# An antibody Fv against a Vibrio DUF4314 protein

Our starting design was an antibody Fv, modelled against a DUF4314 domain-containing protein from the Vibrio harveyi group.

Target sequence: MKIEGMPSQFKVNMVKNSFPEGTRIEMLSMQNDPDPIPTGTKGTVKSVDDMGTLLMSWDNGRTLGVCVLEGDEVKII

Starting design: VH: EVQLQQSGPELVQPGASVKISCKTSGYGALKYKVHWVKQSHGKSLEWIGGINFRNGETSYKQSFKDKATLTVDKSSSTAYMELNSLTSEDSAVYYCATKIMKYWGQGTLVTVSA VL: DILLTQSPAILSVSPGERVSFSCRASQSVRFFLHWFQQRINGSPRLLIEYIAFPLSGIPSRFSGSGSGTDFTLTINSVESEDIADYYCQQKLNGERTFGSGTKLEIK

Structure prediction before any mutation:
């Protein structure tokens, strides 16, 4: 159904539908990053890219993306 | 490909503790949390908690916070779960799983008997 | 806690029949709903992730659908190798809950 390393466009669309621009989230757990956004940090979703990554404006000023399809965990608030 | 090999079955007395190991191998295995799941005979699966290999960060289901302790040893690529103060209700098969629960260990049977 | 209720507890069908497994959540889990297969004496096997996306190697007869609180796993032509217990799982907000399970039997 999809090429390895690139998620299905249908799966990416599900992420886009769940995380529209302006969605407020709280970081719960970020995997695979040496300098993760700390648990409890709040931020706003700016958009979702073609890999299903949440492009973020975190309240602490950071912009590190969230890969919900790769195990990063957030809470919608 | 990721493989998870768990320690063998345990027969233990009430009140004792047991420590189950889950050795991971394969490219990229340490990137993901290791999750632990309990399955009592004839019952569904219960998530216990997870641990991040990189930094040791844990999360627990509230009902297991005082029952289970998760640790990792990065040098041996092994995750551990210790269950304390065992009762007959802790008798179950315990699984480890990783890579967003795509890969599962073979299970470890724990039997608590007088 | 989010409860996942699976129905029925047992499905008994003939080979080649279409079968559907129901999973209902006590509150919306959005798209964070997965299906697992567990054969007798086996470990759970992730079958379908995110409602509708089979993992590589899963036969095309398996499909998933639903949204929010109501989800369905379907086998469009059951084979004898499909004898197993089937569990739905949610992982919204970092917590993980499994459903009660449905046992598939082949007549």
């Amino acid at each position: 159904m999809k090429i390895e390393g690139m998620p299905s466009q249908f799966k990416v669309n599900m992420v886009k539908n769940s995380f529209p621009e302006g969605t407020r989230i709280e970081m719960l757990s970020m995997q695979n990053d040496p300098d993760p956004i700390p648990t409890g940090t709040k931020g706003t979703v700016k958009s979702v890219d073609d890999m299903g990554t949440l492009l973020m404006s975190w309240d602490n000023g950071r912009t590190l993306g969230v890969c919900v399809l790769e195990g990063d965990e957030v809470k919608i608030i | 490909e990721v493989q998870l090999q768990q320690s063998g079955p345990e027969l233990v007395q009430p009140g004792a503790s047991v420590k189950i190991s889950c050795k991971t191998s394969g490219y990229g295995a340490l990137k993901y949390k290791v999750h632990w799941v309990k399955q009592s005979h004839g019952k569904s699966l219960e998530w216990i908690g997870g641990i991040n290999f990189r930094n040791g960060e844990t999360s627990y289901k509230q009902s297991f916070k005082d029952k289970a302790t998760l640790t990792v040893d990065k040098s041996s690529s092994t995750a551990y779960m210790e269950l304390n103060s065992l009762t007959s209700e802790d008798s179950a098969v315990y699984y480890c799983a990783t890579k967003i629960m795509k890969y599962w260990g073979q299970g470890t049977l724990v039997t608590v008997s007088a | 806690d989010i409860l996942l209720t699976q129905s029925p507890a047992i499905l008994s069908v003939s080979p080649g029949e279409r079968v559907s497994f129901s999973c209902r959540a006590s509150q919306s889990v959005r798209f964070f709903l997965h299906w697992f297969q567990q054969r007798i004496n086996g470990s759970p096997r992730l079958l379908i992730e995110y409602i509708a996306f089979p993992l590589s190697g899963i036969p095309s007869r398996f499909s998933g659908s639903g949204s929010g609180t109501d989800f369905t796993l379907t086998i469009n032509s059951v084979e004898s190798e499909d004898i197993a217990d089937y569990y739905c799982q949610q992982k919204l907000n970092g917590e993980r809950t499994f459903g009660s399970g449905t046992k598939l039997e082949i007549k």

The prefixes H: and L: mark the antibody's heavy and light chains, each numbered sequentially, and residues without a prefix belong to the target. All the structures and effects on binding came from a prediction model, not from the laboratory.

The light chain lay along a target helix, with L:F31, L:Y50, L:I51 and L:F53 covering the stretch from F10 to S18, L:F32 against F19, and L:E49 in a salt bridge with K11. Its CDR-L3 reached the strand carrying E73 and K75. The heavy chain met target loops at Q31, T39, E70 and G71. We compared each candidate with the current lead, initially this design.

## The strand and the helix

We began with L:N93P, in CDR-L3, where the asparagine rested against K75. Scored against the target, this variant showed a predicted loss in affinity. Proline touched L28, E73 and V74 instead, and L:F32 came away from F19. Its rigid ring may have reshaped the loop at a cost to neighbouring contacts.

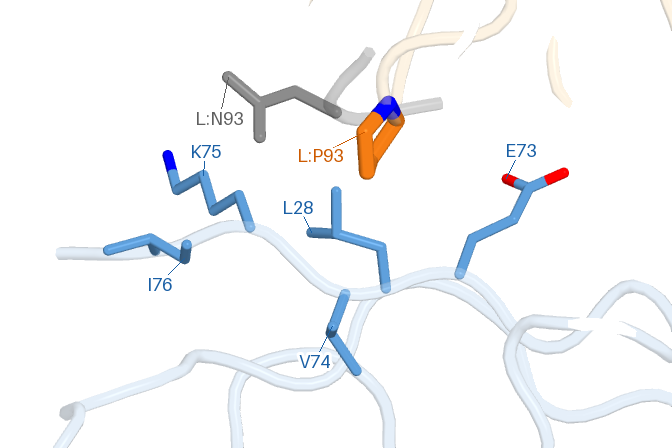
L:N93P beside L28, E73, V74 and K75, with the old side chain gray, the new one orange and target residues blue. Only one of the repeated predictions is pictured each time, with dashes for its possible hydrogen bonds; only those that persist from model to model count as bonds in the text.

L:Y50M changed a CDR-L2 tyrosine that lay against K11 and L69 and hydrogen-bonded to the V68 backbone. Predicted affinity afterwards stood about level with the current lead's, and we kept tyrosine. Methionine gave up the hydrogen bond but held K11 and L69 and reached M14, while L:E49 gained packing against K11. The extra packing plausibly covered the loss.

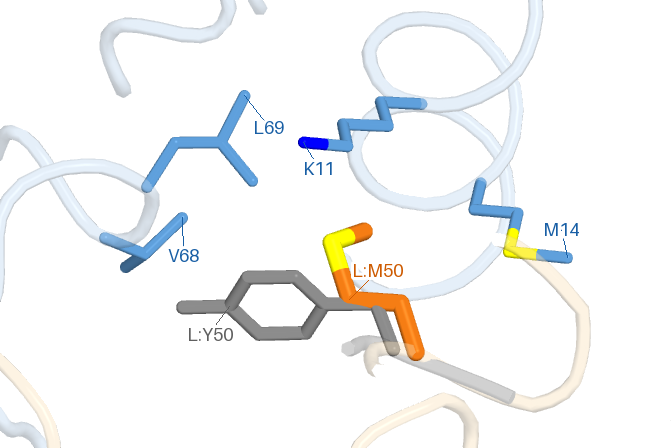
L:Y50M among K11, M14, V68 and L69.

In CDR-L1, L:F31H replaced a ring that sat on M14, V15 and S18. With histidine in place, predicted binding fell. It still touched M14 and V15 and now hydrogen-bonded to S18, but a polar ring was probably a poor match for this largely nonpolar patch.

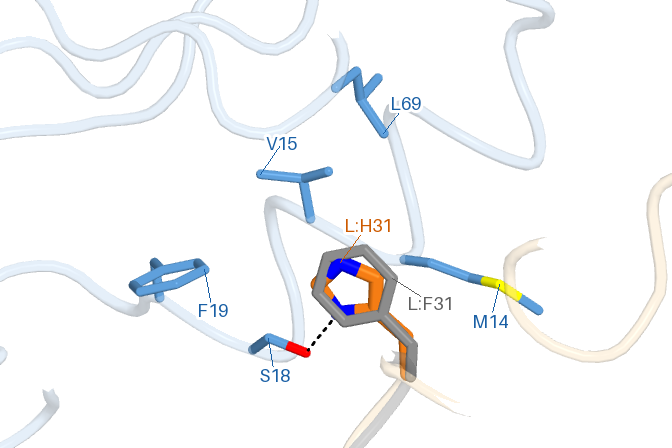
L:F31H with M14, V15, S18 and F19.

## CDR-H2 and CDR-L1

H:E57D shortened a CDR-H2 glutamate that hydrogen-bonded to T39. The model reported essentially no change in affinity, so glutamate stayed. Aspartate made no lasting contact with the target, suggesting that the bond had been worth little.

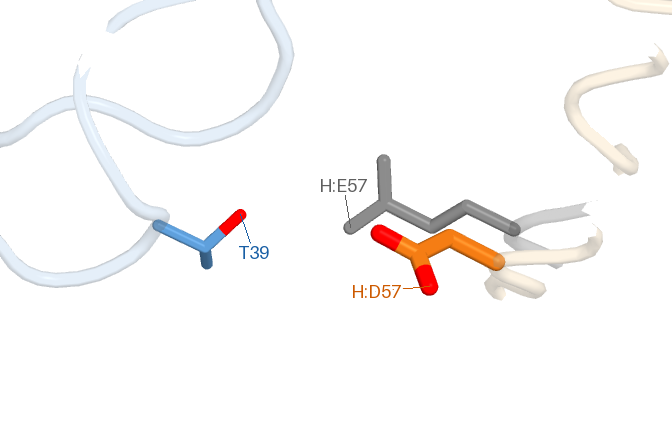
H:E57D near T39.

L:F31Y added a hydroxyl to the ring on M14, V15 and S18. Computed affinity came out below that of the current lead. Tyrosine kept M14 and V15 but lost S18, and its hydroxyl found no target partner, perhaps making the ring harder to seat.

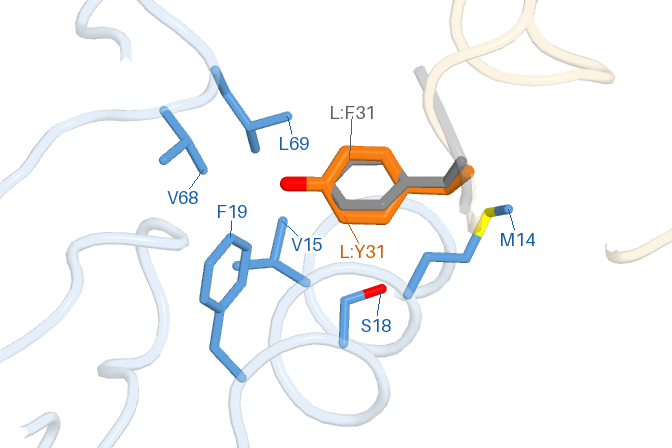
L:F31Y beside M14, V15, S18 and F19.

H:R54Y exchanged a CDR-H2 arginine that only grazed D33 and P34. With this change, predicted binding stayed about level, and the lead was unchanged. Tyrosine merely brushed N32 and P34, so neither side chain seemed to contribute much.

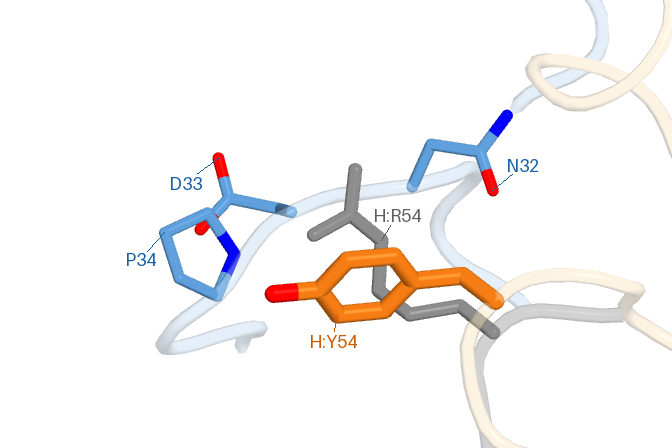
H:R54Y near N32, D33 and P34.

## CDR-H3 and the loop at G71

H:I100Q replaced the CDR-H3 isoleucine lying against E70 and G71. This variant showed a predicted gain in affinity and became the current lead. Glutamine preserved the packing and added a hydrogen bond to the G71 backbone. Glycine leaves its backbone accessible, and an amide could probably use that polar surface as isoleucine could not.

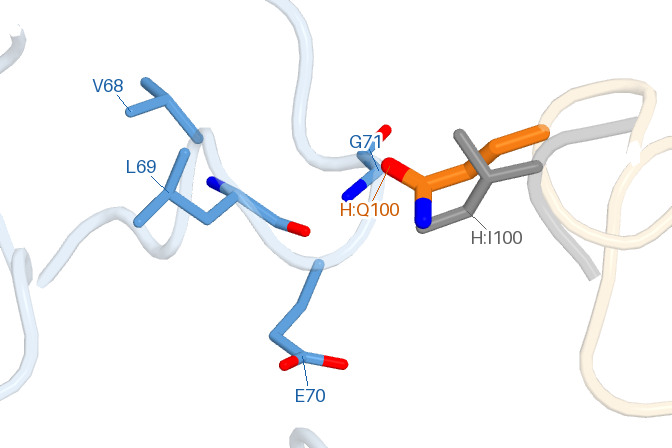
H:I100Q beside V68, L69, E70 and G71.

## Along the helix

L:F53I changed a CDR-L2 ring that, in the current lead, covered F10, K11 and M14. Predicted affinity stood below the lead's. Isoleucine held F10 and K11 but not M14. L:I51 picked up contact with M14, while H:Q100 lost its packing on E70. A smaller, branched side chain apparently could not span the helix as the flat ring had.

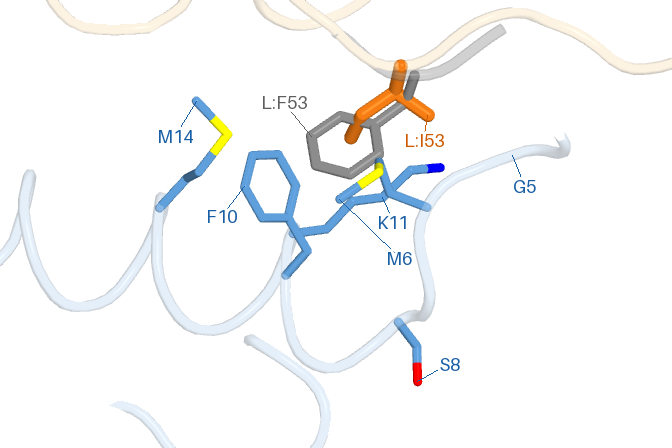
L:F53I against F10, K11 and M14.

L:R30L replaced a CDR-L1 arginine that touched I76 and hydrogen-bonded to the S18 backbone. With leucine in place, predicted binding rose, and this candidate took over as the lead. Leucine simply rested on S18, giving up both earlier interactions. The contacts did not explain the gain, though confining a flexible, charged arginine may have been costly.

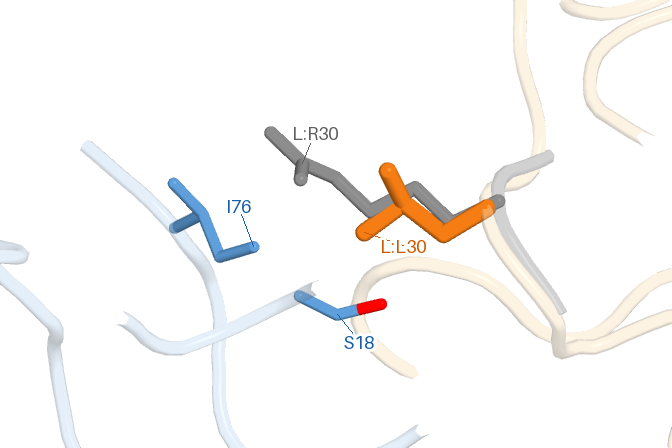
L:R30L with S18 and I76.

We returned to L:F31Y on this lead, where phenylalanine reached F19 as well as M14, V15 and S18. The prediction was a loss in affinity. Tyrosine touched M14 and N17 and hydrogen-bonded to N17, but left V15, S18 and F19. As with histidine, a new hydrogen bond did not appear to make up for a less suitable nonpolar fit.

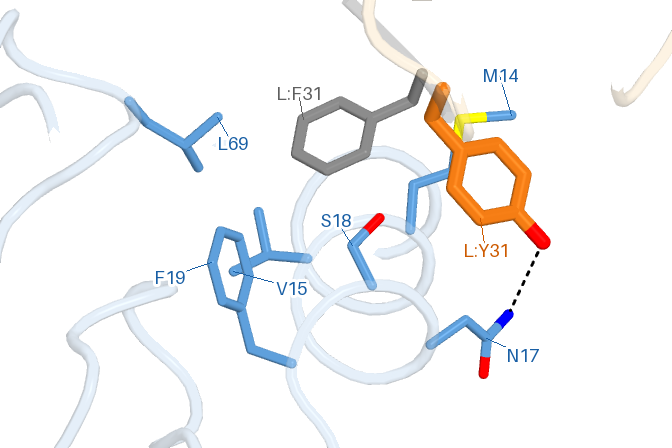
L:F31Y among M14, V15, N17, S18 and F19.

L:F53Y put a hydroxyl on the ring over F10, K11 and M14. Modelled affinity ended up below that of the current lead. Tyrosine retained only K11. Both replacements here had lost M14, which suggested that phenylalanine's coverage of the helix mattered.

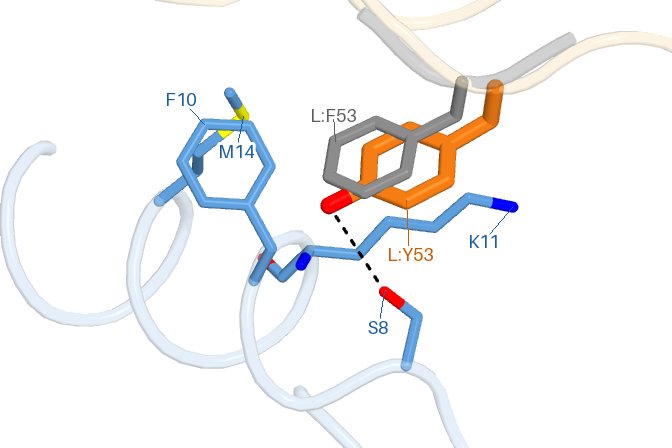
L:F53Y beside F10, K11 and M14.

L:F31V exchanged the ring on M14, V15, S18 and F19 for a small branched side chain. With valine there, predicted binding fell sharply. Only the M14 contact survived. Nonpolar character alone was evidently insufficient, and the site seemed to need phenylalanine's reach as well.

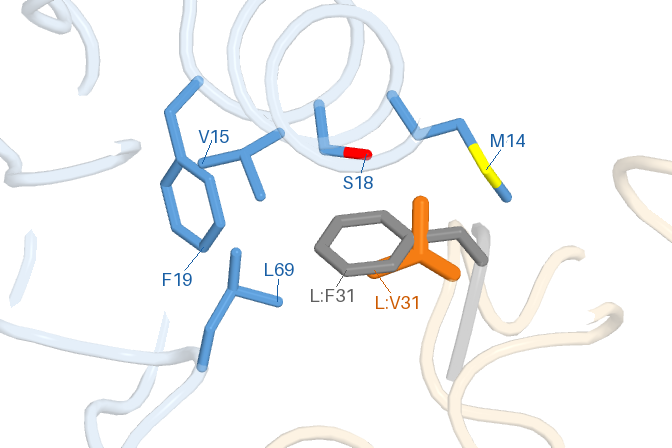
L:F31V with M14, V15, S18 and F19.

## The loop at D33 and the strand at E73

H:R54G removed the side chain of an arginine that now hydrogen-bonded to the D33 backbone. The variant's computed affinity was about unchanged, and we kept the lead. Glycine had no steady target contact, so this bond too looked dispensable.

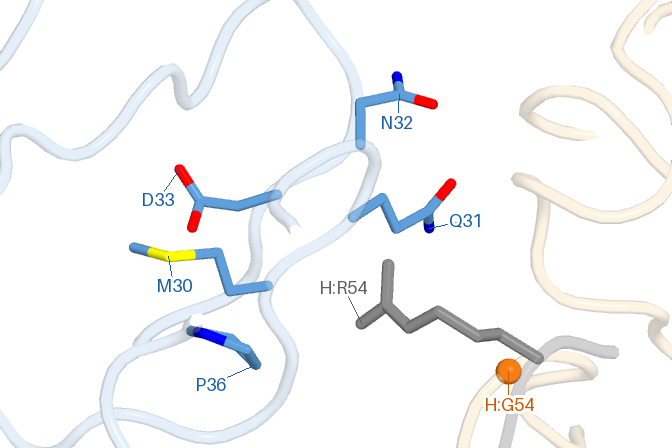
H:R54G near Q31, N32 and D33.

L:G94K placed a long, charged side chain in CDR-L3, where glycine had lightly touched L28, E73 and V74. Predicted affinity stood far below the current lead's. Lysine only skimmed L28 and E73. Hydrogen bonds vanished elsewhere, from H:R54 to the D33 backbone, H:E57 to T39, and L:N93 to the I76 backbone. Such scattered losses suggested that the Fv had shifted, perhaps because the loop needed glycine's small size or flexibility.

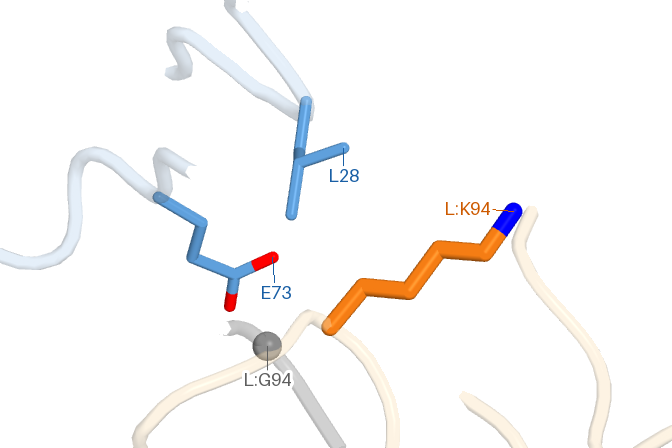
L:G94K beside L28 and E73.

L:R96F replaced the CDR-L3 arginine that formed a salt bridge with E73. With phenylalanine in place, predicted binding held roughly steady, and the change was not carried forward. The ring packed against E73, while L:F31 lost touch with F19. Packing apparently could stand in for the charge pair.

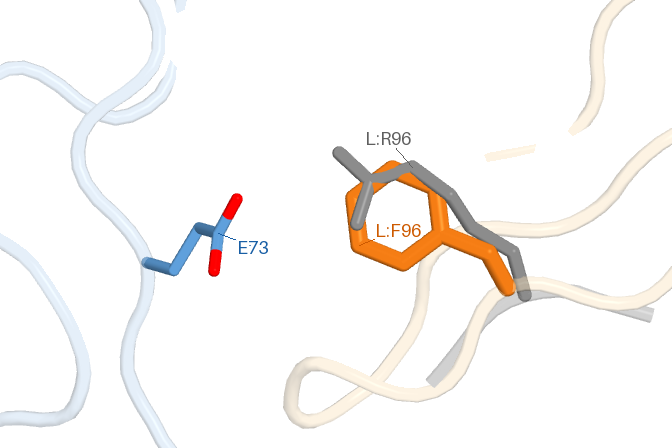
L:R96F next to E73.

H:R54Q revisited the arginine bonded to the D33 backbone. The model again gave about the same affinity, leaving the lead as it was. Glutamine formed no persistent contact. Like tyrosine and glycine, it pointed to a position that added little.

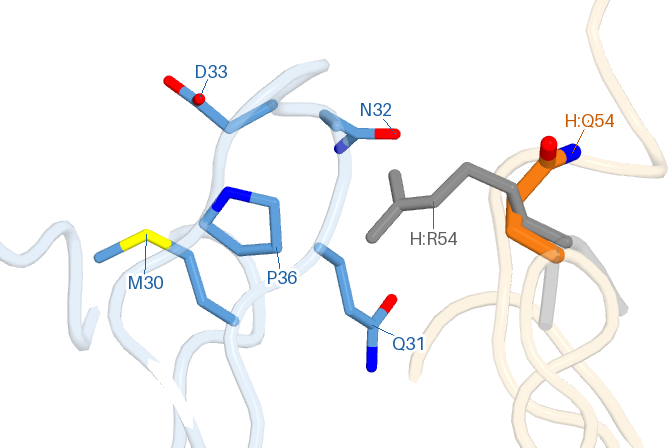
H:R54Q near Q31, N32 and D33.

L:R96Y offered a different ring in place of the arginine paired with E73. Predicted affinity stood above the current lead's, and we adopted the change. Tyrosine both packed against E73 and hydrogen-bonded to it. Since phenylalanine had only matched arginine, the hydroxyl was the likely source of the gain.

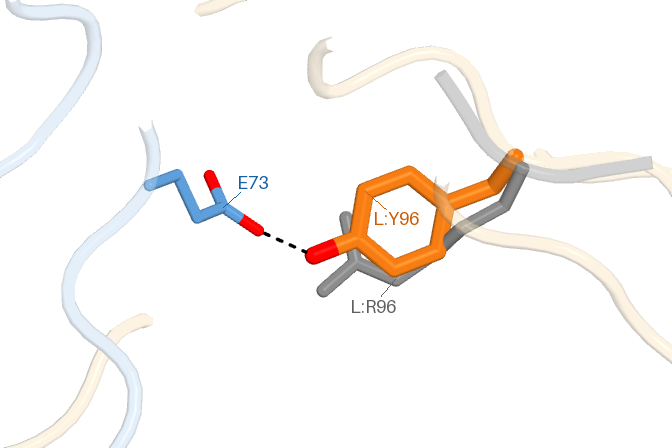
L:R96Y next to E73.

## CDR-H1

H:L30D changed a CDR-H1 leucine that had no regular contact with the target. With aspartate in place, predicted binding stayed about level, so leucine remained. Aspartate did not engage the target either, as one might expect for a position outside the interface.

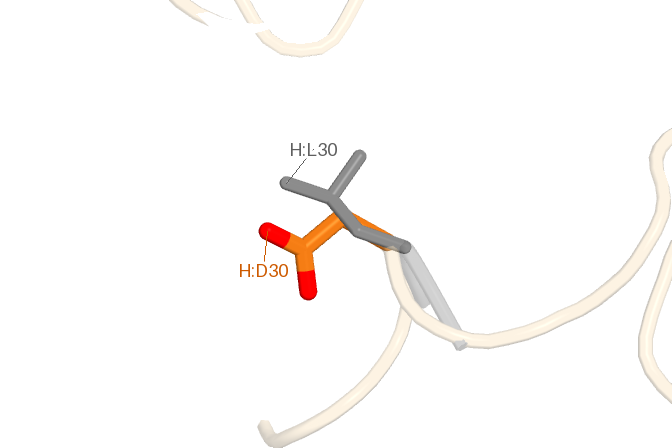
H:L30D, with no target residue close enough to be drawn.

## The whole interface

The best design combined H:I100Q, L:R30L and L:R96Y. Its predicted binding was far better than the starting design's, although confidence in the modelled interface was only moderate.

Final design: VH: EVQLQQSGPELVQPGASVKISCKTSGYGALKYKVHWVKQSHGKSLEWIGGINFRNGETSYKQSFKDKATLTVDKSSSTAYMELNSLTSEDSAVYYCATKQMKYWGQGTLVTVSA VL: DILLTQSPAILSVSPGERVSFSCRASQSVLFFLHWFQQRINGSPRLLIEYIAFPLSGIPSRFSGSGSGTDFTLTINSVESEDIADYYCQQKLNGEYTFGSGTKLEIK

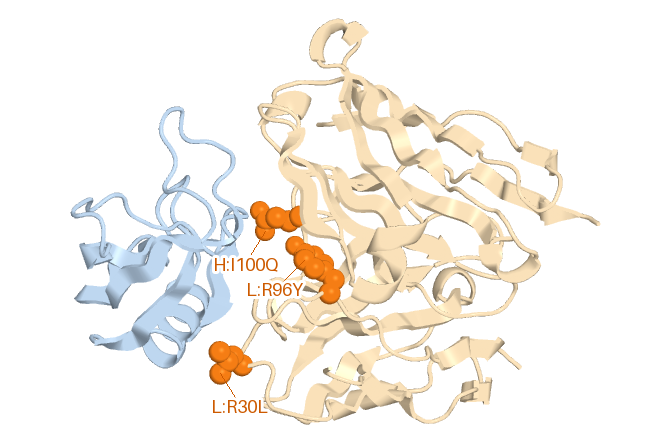
The final complex, with the target pale blue, the binder pale orange and side chains that differ from the start as orange spheres.

So what did this target want? On the helix, the predictions favored phenylalanine at L:31, over M14, V15, S18 and F19, and at L:53, over F10, K11 and M14. Tyrosine or methionine served at L:50. Leucine was preferred to arginine at L:30, even though it held no steady contact in the final model. L:F32, L:E49 and L:I51 also met this region, and H:K33 met Q31 and E73, but none of these was varied.

At the G71 backbone and at E73, the predictions favored neutral side chains that could both pack and hydrogen-bond: glutamine at H:100 and tyrosine at L:96. The substitutions tried at H:30, H:54 and H:57 made little difference.

The changes to avoid, on these predictions, were smaller or more polar replacements for the phenylalanines at L:31 and L:53, proline in place of L:N93 and lysine in place of L:G94. New hydrogen bonds were favored where they added to existing packing, and disfavored where they came at its expense.